Mutational analysis of a minibinder against a MarR family regulator

The target was a MarR family transcriptional regulator from Bacillales, or possibly one domain of it. Its site was largely helical and combined positively charged, polar and hydrophobic side chains.

Target sequence: MHPNQSEFFHSINQFTRHFSKVLNESLVPLGLYAAQWTIIYRLKIGGPSTQKEISSYLGVEAPTMTRTLARLEKSGWITRTAGKDKREKLISLTDAAIQEYDNWLAAVRSSESNVLQNITEEEISTMITIMAKMRENMVPGT

Starting 66-residue binder: SPAAQALLQQLRDAPNEYGGPPLEGLYQEQQKEYDEYAEKHKDDDDADEKAAEFARNLLDEMRFMI

The predicted pose of the binder on its target:
């Protein structure tokens, strides 16, 4: 048992909540909620995707993803096109979202840089490794 | 329906507990969507159940956005 176990998990929860608030304060004036940014980023890097692929990547239940994507579409940030598979449409960024992308990215990077003040590359790399191990521990055994 | 109203109260409170002003706009959009949905289905046999399910889906969306 780790002596600081409760404090560690409390700190993770508090950080996640506070960082989400910081991101929303920066992004909402630009027309985007922080949770929507994760979808925008994935579409920019990974290209057009089905709702199922986006839901699986983010670990979000289908009804919530359906609502979130509908809100993004209403805002003019995504569009749906018929793919070759008529069962599912491809979700893509609109031209408006592509034009705004650098503004959103700059706001996110500014917030991240502020949070990472006095944090070394080695500390970041160590944290990435630790988080990966913890994710592996939450995978149901086979 | 009492179940839907309880969920709507949680929805109203969620932005203030952790996010404050940035998510107020999302709440206002969701309240409008609920009102439209509840009016559309008010005469259905399962109107109360549909309203509660819709309110639960809105709360789940807000929690994802937070």
């Amino acid at each position: 048992m780790h002596p600081n176990q409760s404090e560690f998990f409390h700190s993770i929860n508090q950080f996640t909540r506070h960082f989400s608030k910081v991101l929303n304060e920066s992004l909402v004036p630009l027309g985007l909620y922080a949770a929507q940014w994760t979808i925008i980023y994935r579409l920019k890097i990974g290209g057009p995707s089905t709702q199922k692929e986006i839901s699986s990547y983010l670990g979000v239940e289908a009804p919530t993803m359906t609502r979130t994507l509908a809100r993004l579409e209403k805002s003019g940030w995504i569009t749906r096109t018929a793919g070759k598979d008529k069962r599912e449409k491809l979700i893509s960024l609109t031209d408006a979202a592509i034009q705004e992308y650098d503004n959103w990215l700059a706001a996110v990077r500014s917030s991240e840089s502020n949070v990472l003040q006095n944090i070394t590359e080695e500390e970041i790399s160590t944290m990435i490794t630790i988080m990966a191990k913890m994710r592996e521990n939450m995978v149901p055994g086979t | 329906s009492p179940a839907a109203q309880a969920l709507l109260q949680q929805l109203r409170d969620a932005p203030n507990e952790y996010g404050g002003p940035p998510l107020e706009g999302l709440y206002q959009e969701q309240q409008k969507e609920y009102d439209e949905y509840a009016e559309k289905h008010k005469d259905d046999d399962d109107a109360d159940e549909k309203a509660a399910e819709f309110a639960r889906n809105l709360l789940d969306e807000m929690r994802f956005m937070i």

All structures and binding changes were computed, and none was measured.

Target residues are labelled as such; all others belong to the binder. Initially, Leu23 and Leu26 in helix 2 and Met65 in helix 3 lay against target Tyr33. Phe64 contacted target Ala35, Val60, Thr64 and Thr68. Glu33 and Glu61 formed salt bridges with target Arg67 and Arg71, and Glu29 with the latter.

1. Phenylalanine in place of Leu26, lysine in place of Leu58 and asparagine in place of Asp60 gave a large predicted loss against the starting design. Leu26 had contacted target Tyr33 and Arg71, Leu58 target Arg67, and Asp60, marginally, target Thr64. No reliable complex emerged, so repulsion between lysine and the target arginines remained a conjecture.

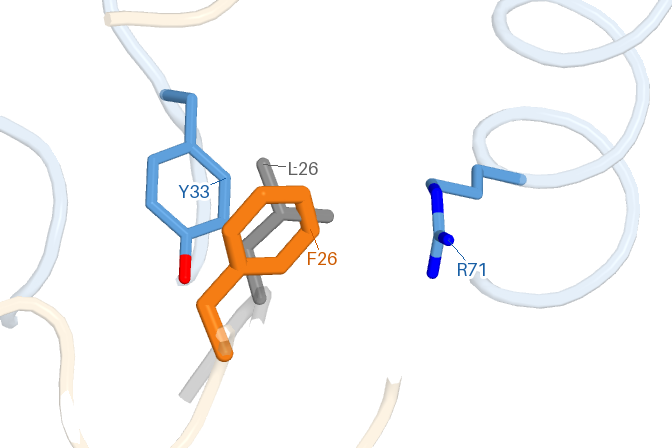
Phenylalanine (orange) in place of Leu26 (gray), with target Tyr33 and Arg71 (blue). Here and below, any dashes link polar atoms that lie close in one sampled model; the discussion ignores those that don't recur across predictions.

2. With leucine in place of both Gln30 and Ile66, the variant outperformed the starting design in silico and became the best design so far. Leu30 grazed target Arg67 as well as Arg71, Leu66 kept the backbone hydrogen bond to target Ser20, and Leu58 loosened from target Arg67. These contacts did not explain the gain.

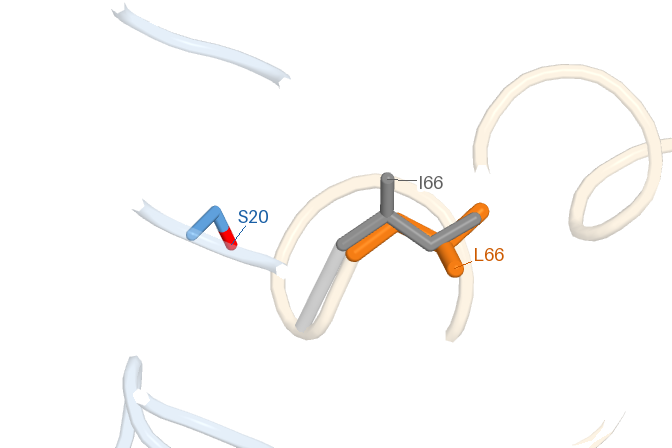
Leucine in place of Ile66, with target Ser20.

3. Leucine in place of Pro22, glutamine in place of Glu61 and arginine in place of Met65 were far inferior by the score. The binder could not be placed confidently. Pro22 had only brushed target Val28, so likelier causes were neutralizing Glu61 or putting a charge where Met65 had met target Tyr33 and Gln36.

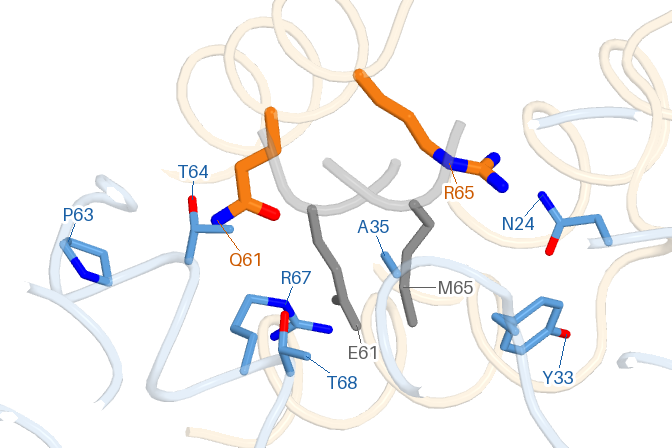
Arg65 and Gln61 mutations overlaid on the earlier pose, with target Tyr33, Thr64 and Arg67.

4. Phenylalanine in place of both Pro15 and Leu23, with lysine in place of Gln31, produced a predicted gain, and all three were carried forward. Phe23 kept the contact with target Tyr33 and added target Asn24, while positions 15 and 31 made no persistent contact before or after. The broader aromatic surface plausibly helped, but was not tested alone.

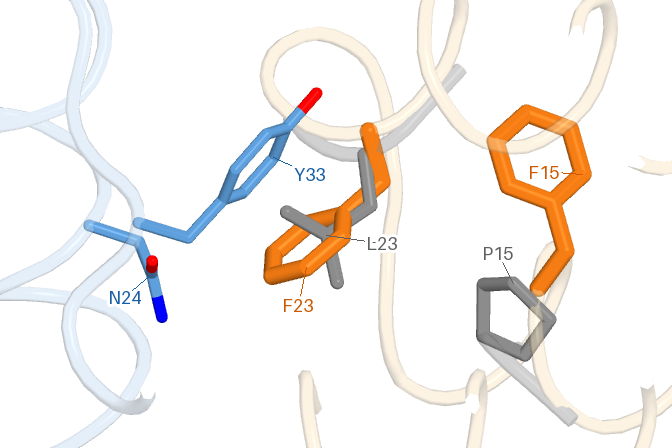
Phenylalanine in place of Leu23 and Pro15, with target Asn24 and Tyr33.

5. Phenylalanine in place of Glu29 and tyrosine in place of Leu30 greatly underperformed the best design so far in silico. The binding arrangement was uncertain. Phenylalanine could not replace the Glu29 salt bridge to target Arg71, which may have mattered more than the light contacts of Leu30.

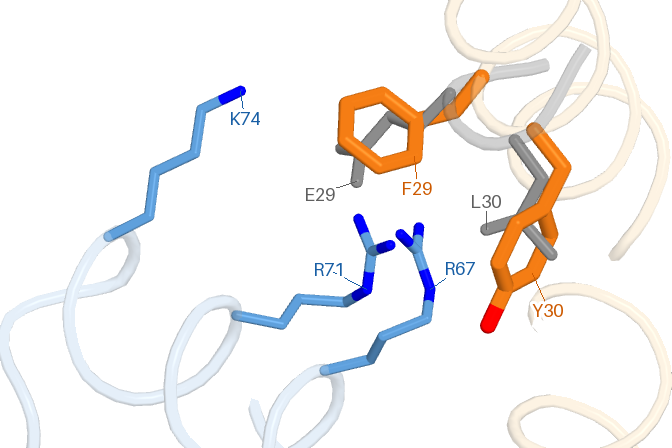
Tyr30 and Phe29 mutations overlaid on the earlier pose, with target Arg67, Arg71 and Lys74.

6. A variant with isoleucine in place of Leu26, glutamine in place of Leu30 and serine in place of Asp60 was inferior by the score. Ile26 preserved the contacts with target Tyr33 and Arg71, and positions 30 and 60 stayed peripheral. Pro22 even gained a backbone hydrogen bond to target Tyr33, leaving the loss unexplained.

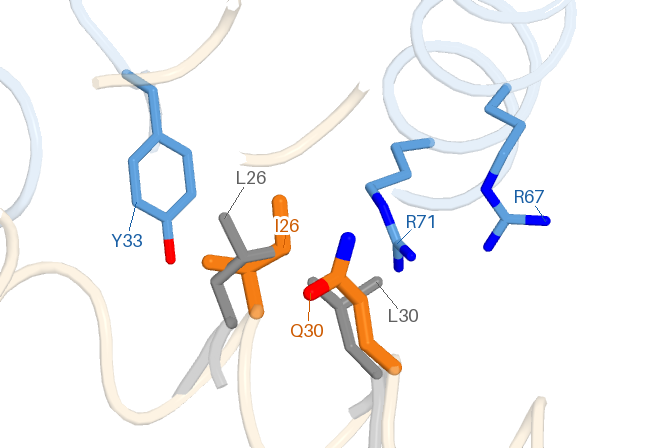
Ile26 and Gln30 mutations, with target Tyr33, Arg67 and Arg71.

7. Glutamine in place of Leu26 and valine in place of Glu33 brought a large predicted loss. No dependable pose was found. One mutation made the side chain beside target Tyr33 polar, and the other removed a charge paired with target Arg67 and Arg71; either could have been responsible.

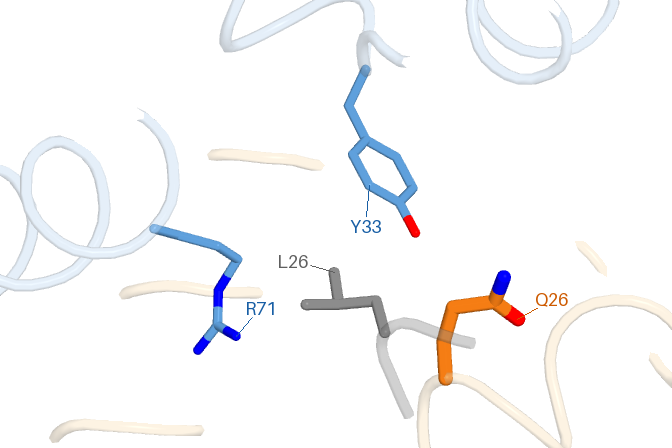
The Gln26 mutation overlaid on the earlier pose, with target Tyr33 and Arg71.

8. With tyrosine in place of Phe23, leucine in place of Phe54 and alanine in place of Phe64, the binder underperformed severely in silico. Tyr23 added a hydrogen bond to target Asn24, and position 54 remained marginal. However, Ala64 only skimmed target Ala35 and Thr64, and Glu33 lost its bridge to target Arg71. These losses probably outweighed the new bond.

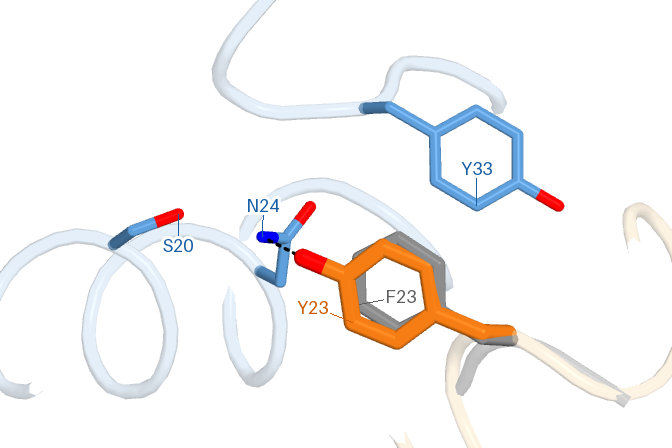
Tyrosine in place of Phe23, with target Ser20, Asn24 and Tyr33.

9. Tyrosine in place of Phe23, now with lysine in place of Glu61, was far inferior by the score. The complex could not be modelled reliably. Charge reversal beside target Arg67 and Arg71 would be expected to repel, although tyrosine may also have contributed.

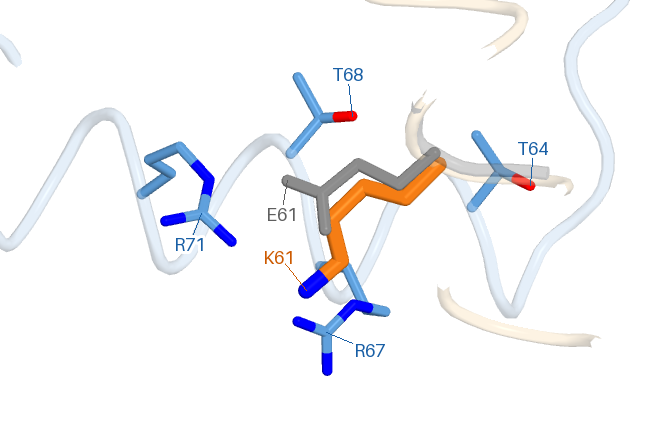
The Lys61 mutation overlaid on the earlier pose, with target Thr64, Arg67, Thr68 and Arg71.

10. Methionine in place of Phe23, phenylalanine in place of Met65 and valine in place of Leu66 gave a predicted loss. Met23 kept the same partners, and Phe65 additionally reached target Ala35 and Arg71. Val66 lost the hydrogen bond to target Ser20, and Phe64 exchanged target Thr64 for target Ile39, suggesting that the binder's C terminus had shifted.

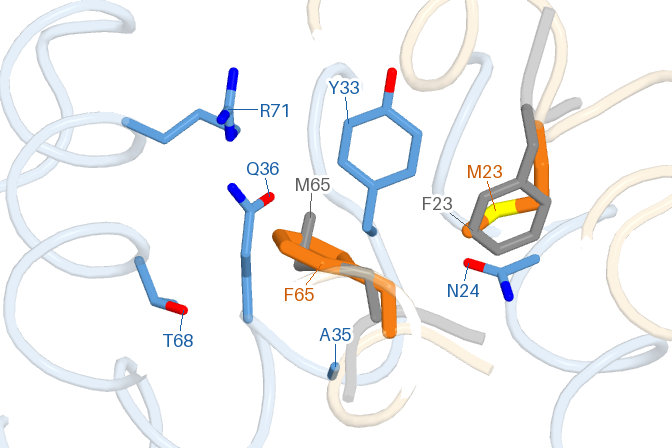
Phe65 and Met23 mutations, with target Asn24, Tyr33, Ala35, Gln36 and Arg71.

11. For leucine in place of Phe64 and lysine in place of Leu66, the predicted loss was large. Both positions retained their partners, so the contacts offered no explanation. Leucine may have filled the space less fully, or lysine may have suited the positive site poorly.

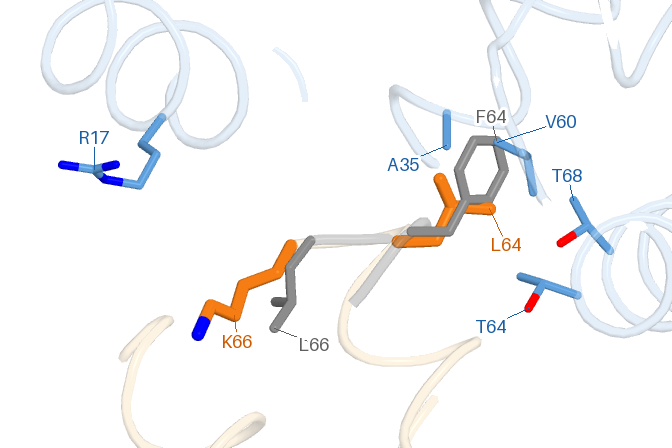
Leu64 and Lys66 mutations, with target Arg17, Ala35, Val60, Thr64 and Thr68.

12. Methionine in place of Leu30 and tyrosine in place of Glu33 underperformed by a wide margin in silico. Met30 remained peripheral, while Tyr33 had no stable contact where glutamate had bridged two target arginines. Glu61 also lost its bridge to target Arg67. New contacts from Glu29 to target Lys74 and Asn57 to target Arg67 apparently did not compensate.

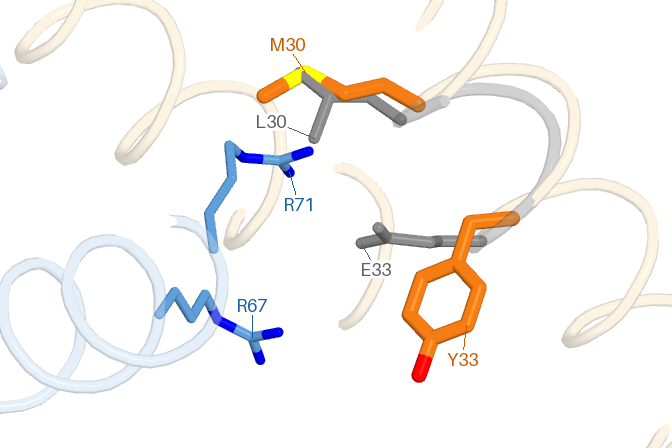
Tyr33 and Met30 mutations, with target Arg67 and Arg71.

13. Histidine in place of Phe23 and lysine in place of Glu33 left the binder far inferior by the score. Its placement was unresolved. Lysine presumably repelled target Arg67 and Arg71, and histidine offered a smaller, more polar ring to target Asn24 and Tyr33.

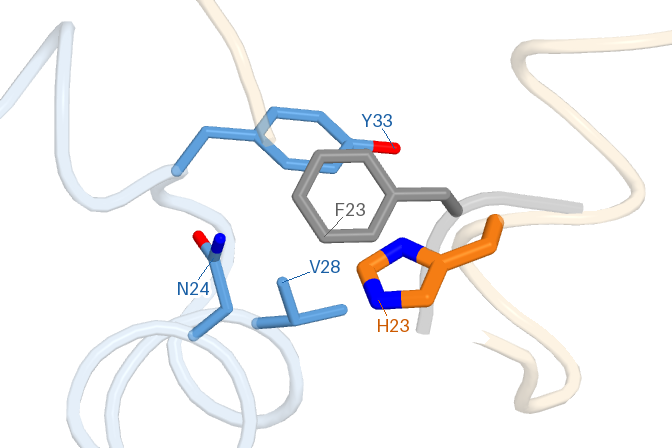
Histidine in place of Phe23, with target Asn24, Val28 and Tyr33.

14. With arginine in place of Tyr18 and valine in place of Leu58, the variant was superior by the score and became the best design so far. In helix 1, Tyr18 had rested against target Arg17, whereas Arg18 brought a like charge near it, which is normally unfavorable. Position 58 still scarcely reached target Arg67. The contacts did not account for the gain.

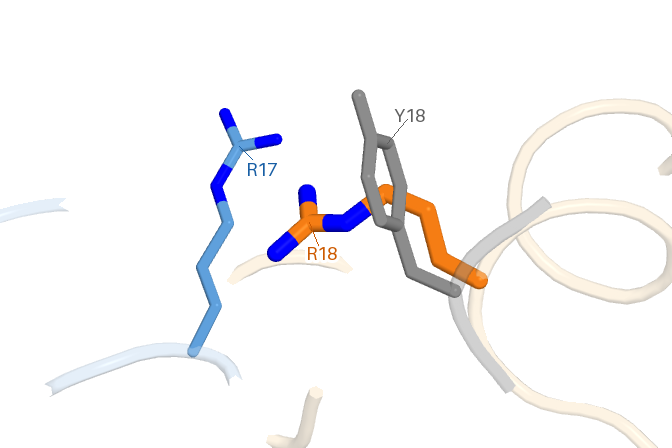
Arginine in place of Tyr18, with target Arg17.

15. Phenylalanine in place of Leu26 and methionine in place of Phe64 yielded a predicted loss. Phe26 still lay against target Tyr33 and Arg71 but lost the backbone hydrogen bond to the former, and Met64 no longer reached target Ala35. Shape therefore seemed to matter as well as hydrophobicity.

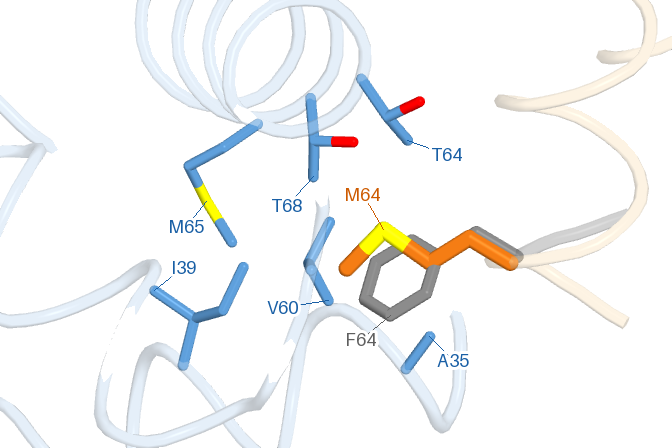
Methionine in place of Phe64, with target Ala35, Val60, Thr64 and Thr68.

16. The variant with leucine in place of Pro22 and tryptophan in place of Glu61 greatly underperformed in silico. Leu22 extended its contacts from target Val28 to target Asn24 and Glu25. Trp61 covered target Thr64, Arg67 and Arg71 and hydrogen-bonded to target Thr68. This apparently could not offset losing both Glu61 salt bridges, along with Leu26's hydrogen bond and its contact with target Arg71.

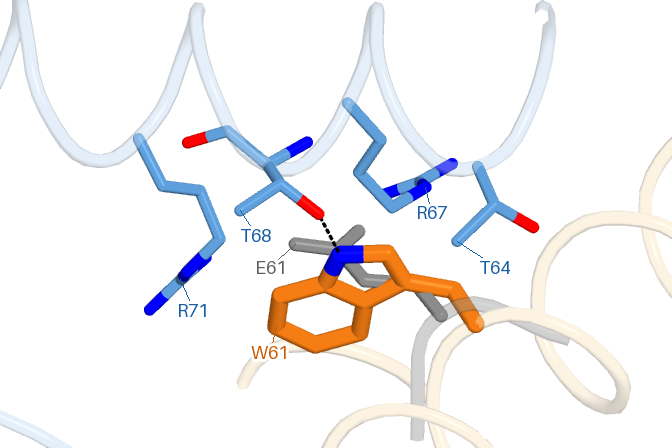
Tryptophan in place of Glu61, with target Thr64, Arg67, Thr68 and Arg71.

17. Lysine in place of Phe23 and phenylalanine in place of Met65 resulted in a large predicted loss. No trustworthy complex was obtained. Both original residues had contacted target Tyr33, so added charge, added bulk or both may have disrupted that cluster.

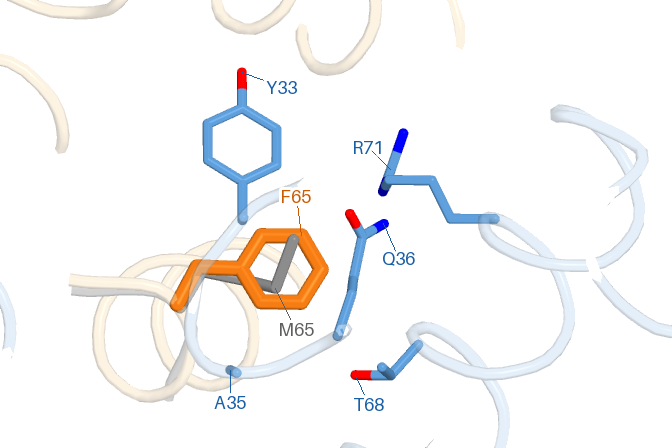
Phenylalanine in place of Met65, with target Tyr33, Ala35, Gln36, Thr68 and Arg71.

The best design overall was variant 14, which also carried the mutations of variants 2 and 4. It was far superior to the starting design by the score, and its interface was predicted with confidence.

Final sequence: SPAAQALLQQLRDAFNERGGPPFEGLYQELKKEYDEYAEKHKDDDDADEKAAEFARNVLDEMRFML

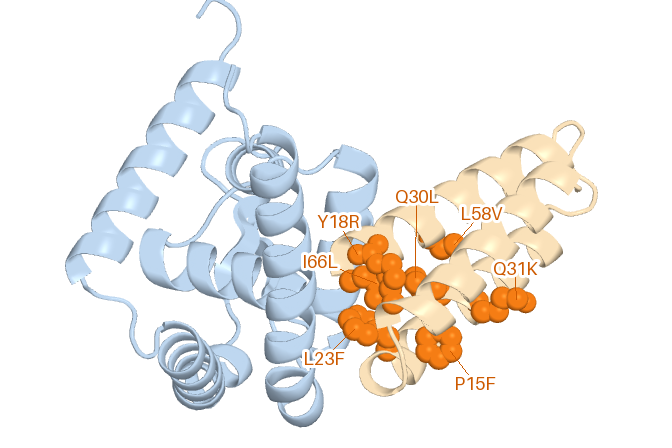
The final complex, with the target pale blue, the binder pale orange and side chains differing from the start as orange spheres.

Because every variant combined mutations, preferences at single positions remained inferences. The predictions favored glutamates at positions 33 and 61 facing target Arg67 and Arg71 and, on thinner evidence, at position 29. They also favored hydrophobic residues around target Tyr33 (Phe23, Leu26 and Met65) and a phenylalanine at position 64 against target Ala35, Val60, Thr64 and Thr68. Backbone hydrogen bonds from Leu26 to target Tyr33 and Leu66 to target Ser20 accompanied this packing.

The changes to avoid, according to the predictions, were neutralizing or reversing the glutamates, shrinking Phe64, and placing polar or charged side chains in the hydrophobic cluster. Larger rings at positions 26, 61 and 65 appeared only in variants with predicted losses, even when they added contacts.